# Editing a minibinder against FabG

The target is 3-oxoacyl-[acyl-carrier-protein] reductase FabG from Pseudomonadota.

Target sequence: MTLRLNPAIADWRARRVWVIGASSGIGAALADELLQAGAEVILSARRAEPMRMLAAGCPGARVETLDVTDPAAWQAAWSHLEAAGALPDFVVFCAADYRPQTCLDLYAEETRRLLDTNLLGVYHGLEVVLPTLARQGRGGVALVASVAGYAGLPGAVVYGPGKAALINLAEILYTELRPRGVAVYLINPGFVATPLTAKNAFAMPALLTPRQAARHIMRGLERGAFEIHFPLRFTVWLKLLRLLPYRLRLPLLARLARP

Starting binder: SEEDKEKAARLMEIFLAFARSGDPDDPEEARRAAELLGDDDDLIRRYREGKLTAFELVVLALFDALQKFDDDEIIEVLAEVARRLR

A model of the two together, with the target as the first chain:
């Protein structure tokens, strides 16, 4: 807890942060917290109107619409920001889609759609962003994964593996980019009340508001943590399950997913 | 409270003993958990009724115990577990 794997951030006013998935949920709340802390914020998502509303009256806010699944859109957005002298120092990948889904509900079009947004969209952004950050030897990237990536939870047959892939990717990026001076963060939220999670009909223990989640993220970024996970009363318990041998872990996970 | 933190730390130790042994029905660990929870705990009743393994009793009890704490308090519990394991 006291080991700092990334540089601390004492002052947001000298930073420009690109928040991907900024139209709702955690991304919108994080963008708002960053603006109030004095950062310049680039807000990106498919829908401009929610972001324009968030940006209203904020001179440090810039709206840049973006479909994360489209590599050409990433390139165009990057070129536009470059021409405006507004390239980011930090990129937070917070765009995600979620659907409760069991393995008997798999079909290729939906599987592709979810992975395109939740996983490949991150790769498209990294392809565009990382060469500049690595050459400059500063700045950082943050991947918003999920506690659903910690273990094979039933009902998340596409979402869970996508988030587990992001957890592994963040570790890889850290080992390759930190020696080049680029910070890398992994953000693993527990349950947060968003339009995405409103689709769930079941109890979500330790549920947080998007504002509470954004404050946890801000504190973790400021402290220079690698993994920012919250609330600890839930995430620590889930992390303990990862210590179990499969003969204990799998029957437990199967039972916990049933009412 | 400090009593609640100690209880959580001891439940974590019992959880780790299950992780080490791999035996979900170890009666010694069930007895240790029952000592911490008390006879009128709902999880103890369900265990005695055969509705939970000893391991499941501890996992659920640990979850419940941790829900009482904020993040700083969870860090304190983890530090206490680390001290006990040395």

All structures and binding outcomes here are computed, not measured.

## Glutamate 56 to glutamine, phenylalanine 63 to tyrosine

The binder's Glu56 forms a salt bridge with target Arg255, and its Phe63 rests against target Pro205, Phe234 and Trp237. How does this pair of edits fare?

Prediction: It underperforms the starting design in silico. Tyr63 keeps the ring's contacts, but neutral Gln56 only grazes Arg255, so the lost charge pair is a plausible cause.

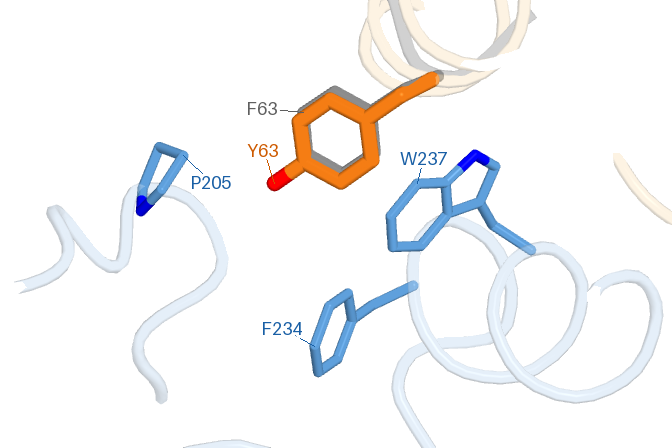
Phenylalanine 63 to tyrosine beside target Pro205, Phe234 and Trp237, with the old side chain gray, the new one orange and target residues blue. Each close-up shows one of several predicted models, with close polar atoms joined by dashes; some don't hold up in repeat predictions, and the text doesn't count them.

## Leucine 60 to phenylalanine, isoleucine 74 to valine

Binder Leu60 brushes target Leu256, while Ile74 meets target Leu232, Arg233 and Val236. What follows from enlarging one and trimming the other?

Prediction: Predicted affinity increases, and this becomes the parent, the design that receives the next edits. Val74 keeps its partners, and Phe60 reaches target Leu252 and Arg255, perhaps burying more surface.

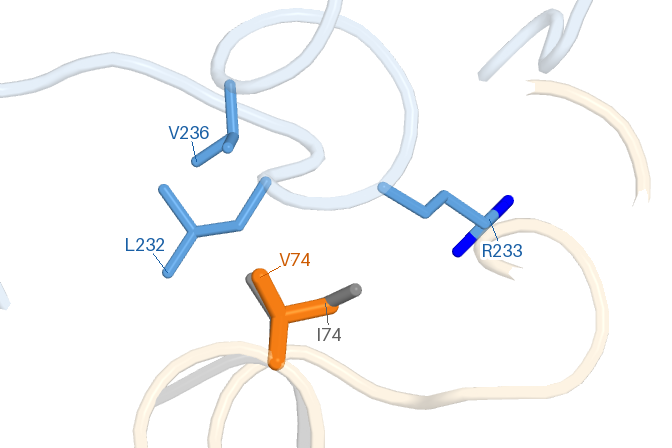
Isoleucine 74 to valine, with target Leu232, Arg233 and Val236.

## Glycine 22 to aspartate, phenylalanine 60 to tyrosine, leucine 78 to lysine

Binder Gly22 makes a backbone hydrogen bond to target Arg247, Phe60 lies on target Leu252 and Arg255, and Leu78 touches target Val236. What do more polar residues do here?

Prediction: Predicted binding is essentially unchanged, so the parent stays. Asp22 adds a salt bridge to Arg247 and contact with target Pro245, Lys78 still meets Val236, and Tyr60 loosens. Gains and losses may cancel.

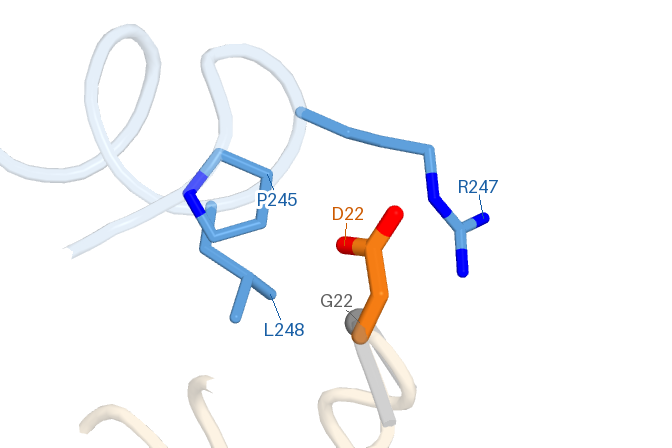
Glycine 22 to aspartate, with target Pro245, Arg247 and Leu248.

## Phenylalanine 15 to valine, phenylalanine 55 to leucine

Binder Phe15 covers target Leu240, Leu241 and Leu244, and Phe55 covers target Leu244, Leu248 and Leu252. How do smaller side chains compare?

Prediction: The calculation favors them, and both are carried forward. Leu55 keeps the same partners and binder Val59 gains Leu241, although Val15 hardly reaches the target and binder Phe60 loses its packing. Less bulk may let these helices settle more comfortably.

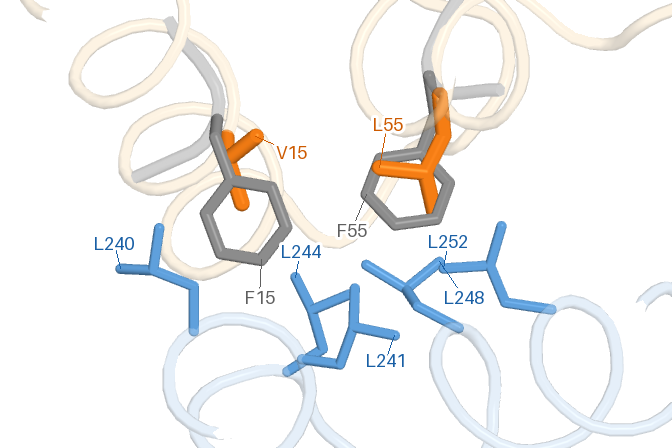
Phenylalanine 55 to leucine and phenylalanine 15 to valine, with target Leu240, Leu241, Leu244, Leu248 and Leu252.

## Glutamate 56 to isoleucine, phenylalanine 63 to glutamine

Binder Glu56 touches target Leu252 and pairs with Arg255, while Phe63 sits among target Pro205, Phe234 and Trp237. What if the polar site turns nonpolar, and the reverse?

Prediction: Predicted binding is reduced, and the parent stands. Ile56 keeps only Leu252, Gln63 keeps only Trp237, and binder Gln67 leaves target Arg233. Losing either the salt bridge or the aromatic packing could explain it.

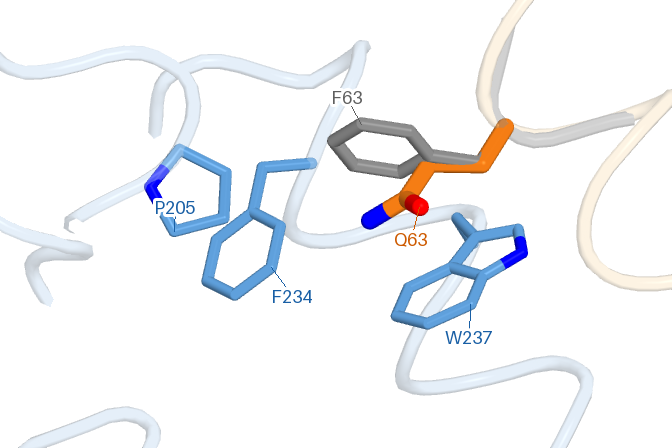
Phenylalanine 63 to glutamine, with target Pro205, Phe234 and Trp237.

## Glutamate 56 to glutamine, leucine 66 to glutamine

Binder Glu56 pairs with target Arg255, and Leu66 leans on target Arg233. How does glutamine do at both sites?

Prediction: It is strongly disfavored by the calculation, and both edits are dropped. The salt bridge disappears. Gln66 hydrogen-bonds to the Arg233 backbone, but binder Gln67 loses its own bond there, so the new bond probably adds little.

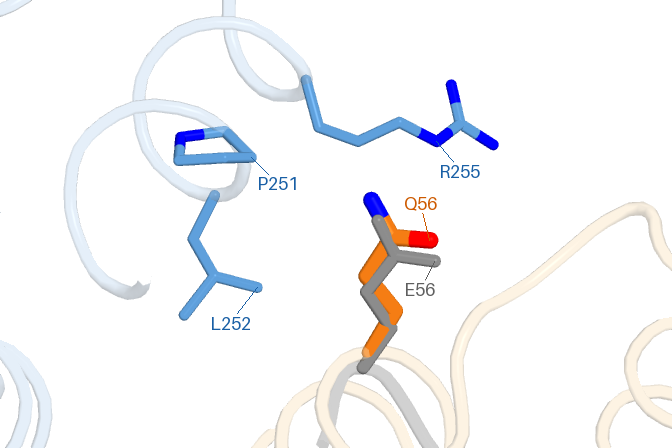
Glutamate 56 to glutamine, with target Pro251, Leu252 and Arg255.

## Leucine 62 to aspartate, leucine 66 to proline

In the binder's fourth helix, Leu62 contacts target Trp237 and Leu66 contacts target Arg233. What happens when both change?

Prediction: Predicted affinity decreases sharply, and the parent is kept. No reliable bound arrangement emerges. Aspartate is costly to bury and proline disrupts helices, so either could be responsible.

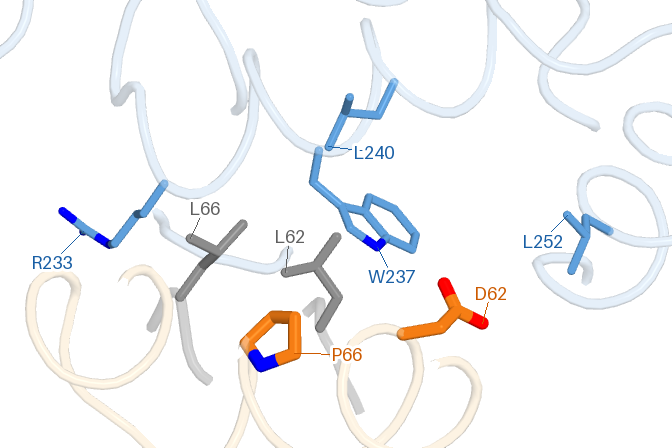
Leucine 62 to aspartate and leucine 66 to proline, overlaid on the parent's pose, with target Arg233, Trp237, Leu240 and Leu252.

## Leucine 16 to phenylalanine, valine 59 to alanine

Binder Leu16 skims target Leu240 and Leu243, while Val59 meets target Trp237, Leu241 and Leu252. Does shifting the bulk matter?

Prediction: Predicted binding stays about level, and neither edit is retained. Phe16 settles onto both its leucines, perhaps offsetting lost packing at Ala59, which keeps only Leu252 and a backbone hydrogen bond to Trp237.

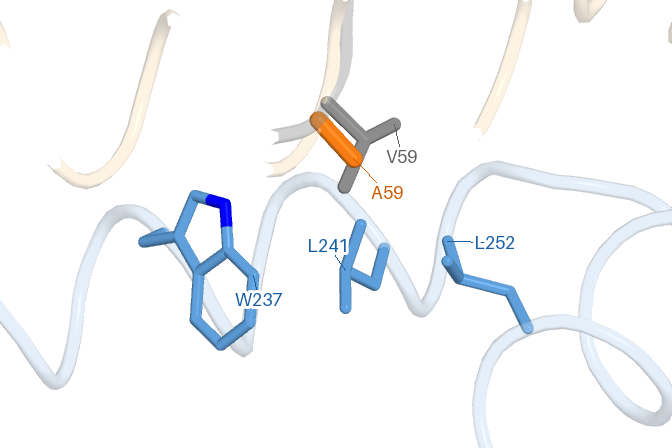
Valine 59 to alanine, with target Trp237, Leu241 and Leu252.

## Lysine 51 to arginine, glutamate 56 to arginine, phenylalanine 63 to methionine

Target Arg255 has a backbone hydrogen bond from binder Lys51 and a salt bridge with Glu56. Binder Phe63 adjoins target Pro205, Phe234 and Trp237. How do these replacements fare?

Prediction: They are computed to be unfavorable and are discarded. Met63 preserves the contacts, but Arg51 loses its hold and Arg56 puts positive charge beside Arg255, where repulsion is likely.

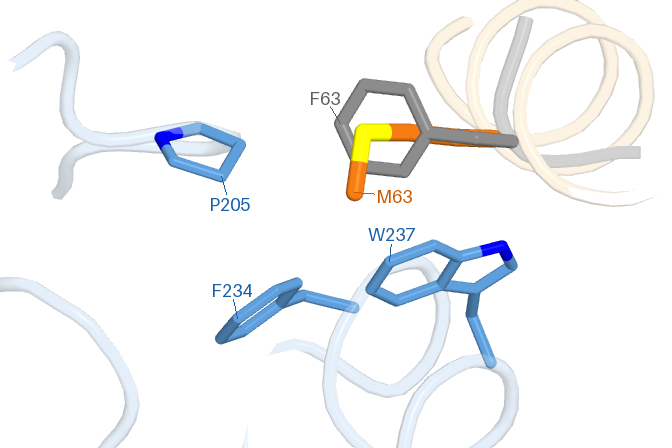
Phenylalanine 63 to methionine, with target Pro205, Phe234 and Trp237.

## Proline 24 to alanine, aspartate 71 to phenylalanine

Binder Pro24, in a loop, touches target Leu248, and Asp71 hydrogen-bonds to the backbone of target Leu232. What do these edits bring?

Prediction: The variant badly underperforms the parent in silico and is set aside. Its placement on the target is uncertain. Phenylalanine's side chain cannot make that hydrogen bond, and alanine may also loosen the loop.

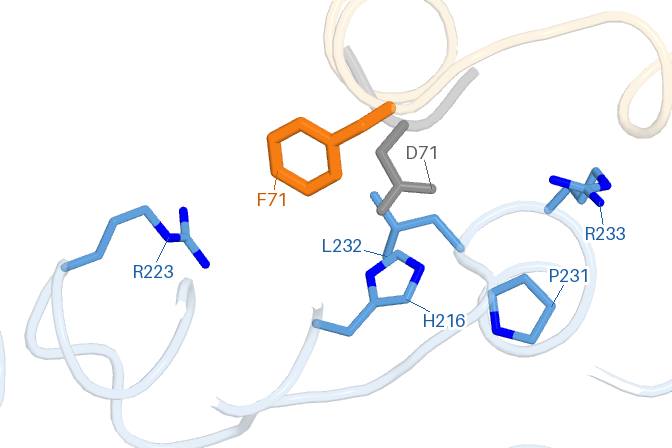
Aspartate 71 to phenylalanine, with target His216, Arg223, Pro231, Leu232 and Arg233.

## Phenylalanine 63 to leucine, aspartate 71 to tyrosine

Binder Phe63 spans target Pro205, Phe234 and Trp237, and Asp71 bonds to the backbone of target Leu232. What if one site loses a ring and the other gains one?

Prediction: Predicted binding is greatly reduced, leaving the parent in place. Leu63 reaches only Trp237. Tyr71 hydrogen-bonds to target Arg223 instead of Leu232, apparently too little to repay the losses.

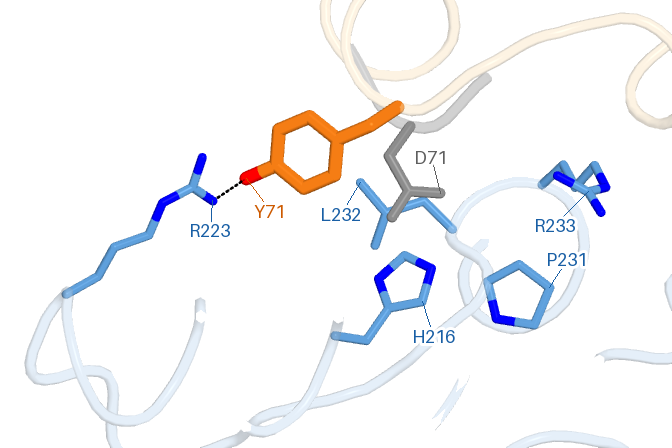
Aspartate 71 to tyrosine, with target His216, Arg223, Pro231, Leu232 and Arg233.

## Leucine 55 to valine, valine 59 to alanine, isoleucine 75 to glutamate

Binder Leu55 contacts target Leu244, Leu248 and Leu252, Val59 contacts target Trp237, Leu241 and Leu252, and Ile75 contacts target Leu232. How does the trio of edits compare?

Prediction: It outperforms the parent in silico and replaces it. Val55 and Ala59 shed some packing, and Glu75 still meets Leu232. Binder Phe18, Ala19 and Leu52 gain target Leu248, Leu243 and Arg255 respectively, suggesting a closer fit.

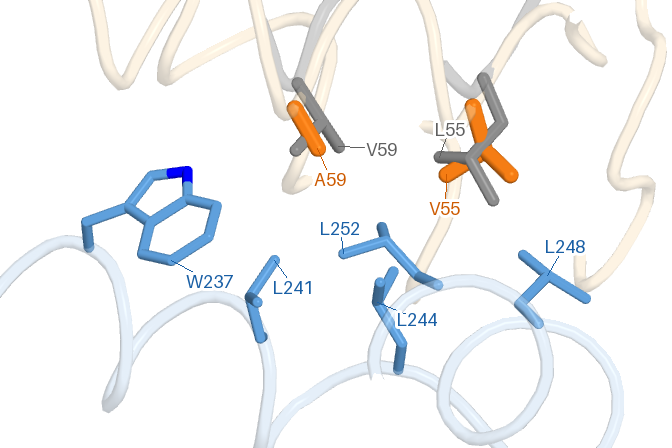
Valine 59 to alanine and leucine 55 to valine, with target Trp237, Leu241, Leu244, Leu248 and Leu252.

## Valine 15 to isoleucine, leucine 43 to valine, valine 74 to phenylalanine

Binder Val15 grazes target Leu240 and Leu244, Leu43 has no lasting target contact, and Val74 meets target Leu232, Arg233 and Val236. What changes?

Prediction: Predicted affinity decreases, so the parent remains. The edited sites keep their contact patterns, but hydrogen bonds from binder Gln67 to target Arg233 and binder Asp71 to target His216 vanish. Bulky Phe74 may displace these neighbors.

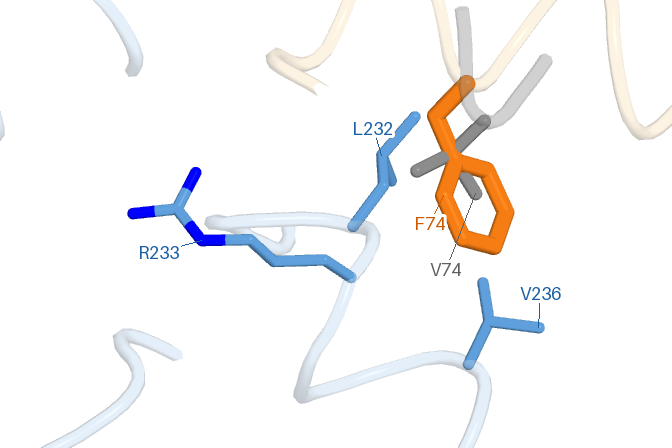
Valine 74 to phenylalanine, with target Leu232, Arg233 and Val236.

## Alanine 19 to phenylalanine, leucine 66 to glutamate

Binder Ala19 sits against target Leu243, and Leu66 against target Arg233 and Trp237. What is the effect of a ring and an acid?

Prediction: The pair is computed to be highly unfavorable and is not kept. No dependable complex is modelled. Phe19 may crowd the interface, or Glu66 may bury charge beside Trp237.

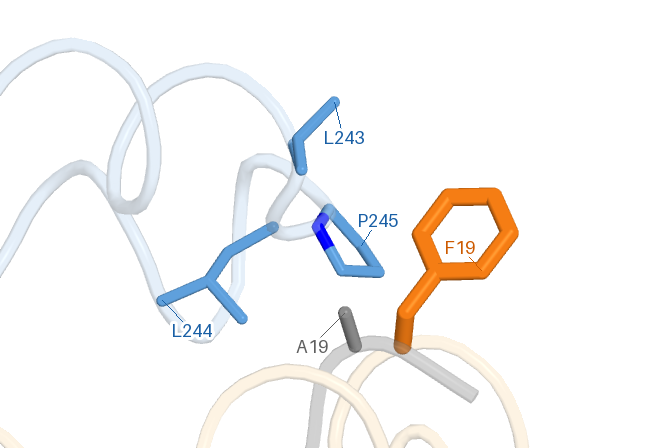
Alanine 19 to phenylalanine, with target Leu243, Leu244 and Pro245.

## Aspartate 42 to proline, lysine 51 to glutamate

Binder Asp42 makes no steady target contact, and Lys51 has a backbone hydrogen bond to target Arg255. Do these edits register?

Prediction: Predicted binding is practically unchanged, and the parent is retained. Pro42 also lacks steady contact. Glu51 keeps the backbone bond without forming a salt bridge, which may be why reversing the charge matters little.

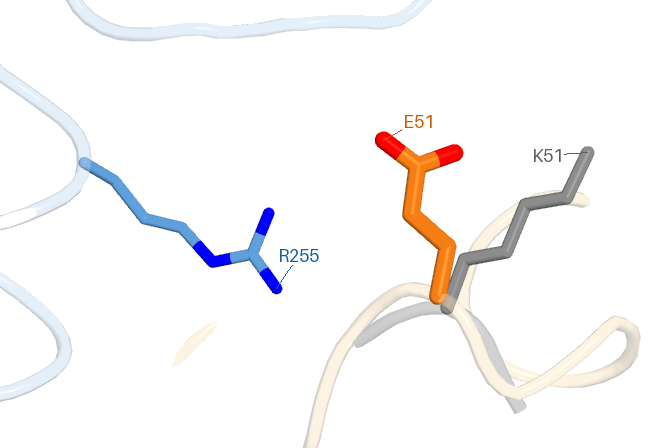
Lysine 51 to glutamate, with target Arg255.

## What the predictions favor

The best design carries Val15, Val55, Ala59, Phe60, Val74 and Glu75. The calculation favors it strongly over the start and models its interface confidently.

Final binder: SEEDKEKAARLMEIVLAFARSGDPDDPEEARRAAELLGDDDDLIRRYREGKLTAVELVAFALFDALQKFDDDEVEEVLAEVARRLR

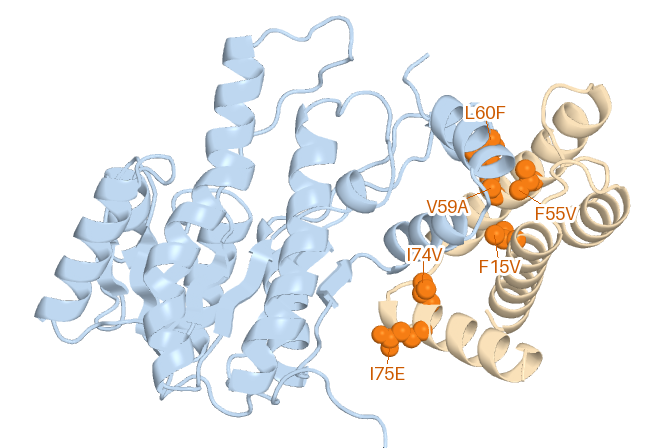
The final complex, with the target pale blue, the binder pale orange and side chains that differ from the start as orange spheres.

Edits always came in groups, so preferences at single positions are inferences. The predictions favor a nonpolar core around target Trp237, supplied by binder Phe60, Leu62, Phe63 and Leu66, with Phe63 also reaching target Pro205 and Phe234. Small nonpolar residues suit binder positions 15, 55 and 59, facing the target's leucine-rich surface, and position 74, beside target Val236.

Polar anchors flank this core: binder Glu56 pairs with target Arg255, Gln67 bonds to the target's Arg233 backbone, and Asp71 bonds to target His216 and the Leu232 backbone. The calculation disfavors variants that remove the acid at binder position 56, replace Phe63, put polar residues or proline at 62 or 66, or place rings at 19, 71 or 74.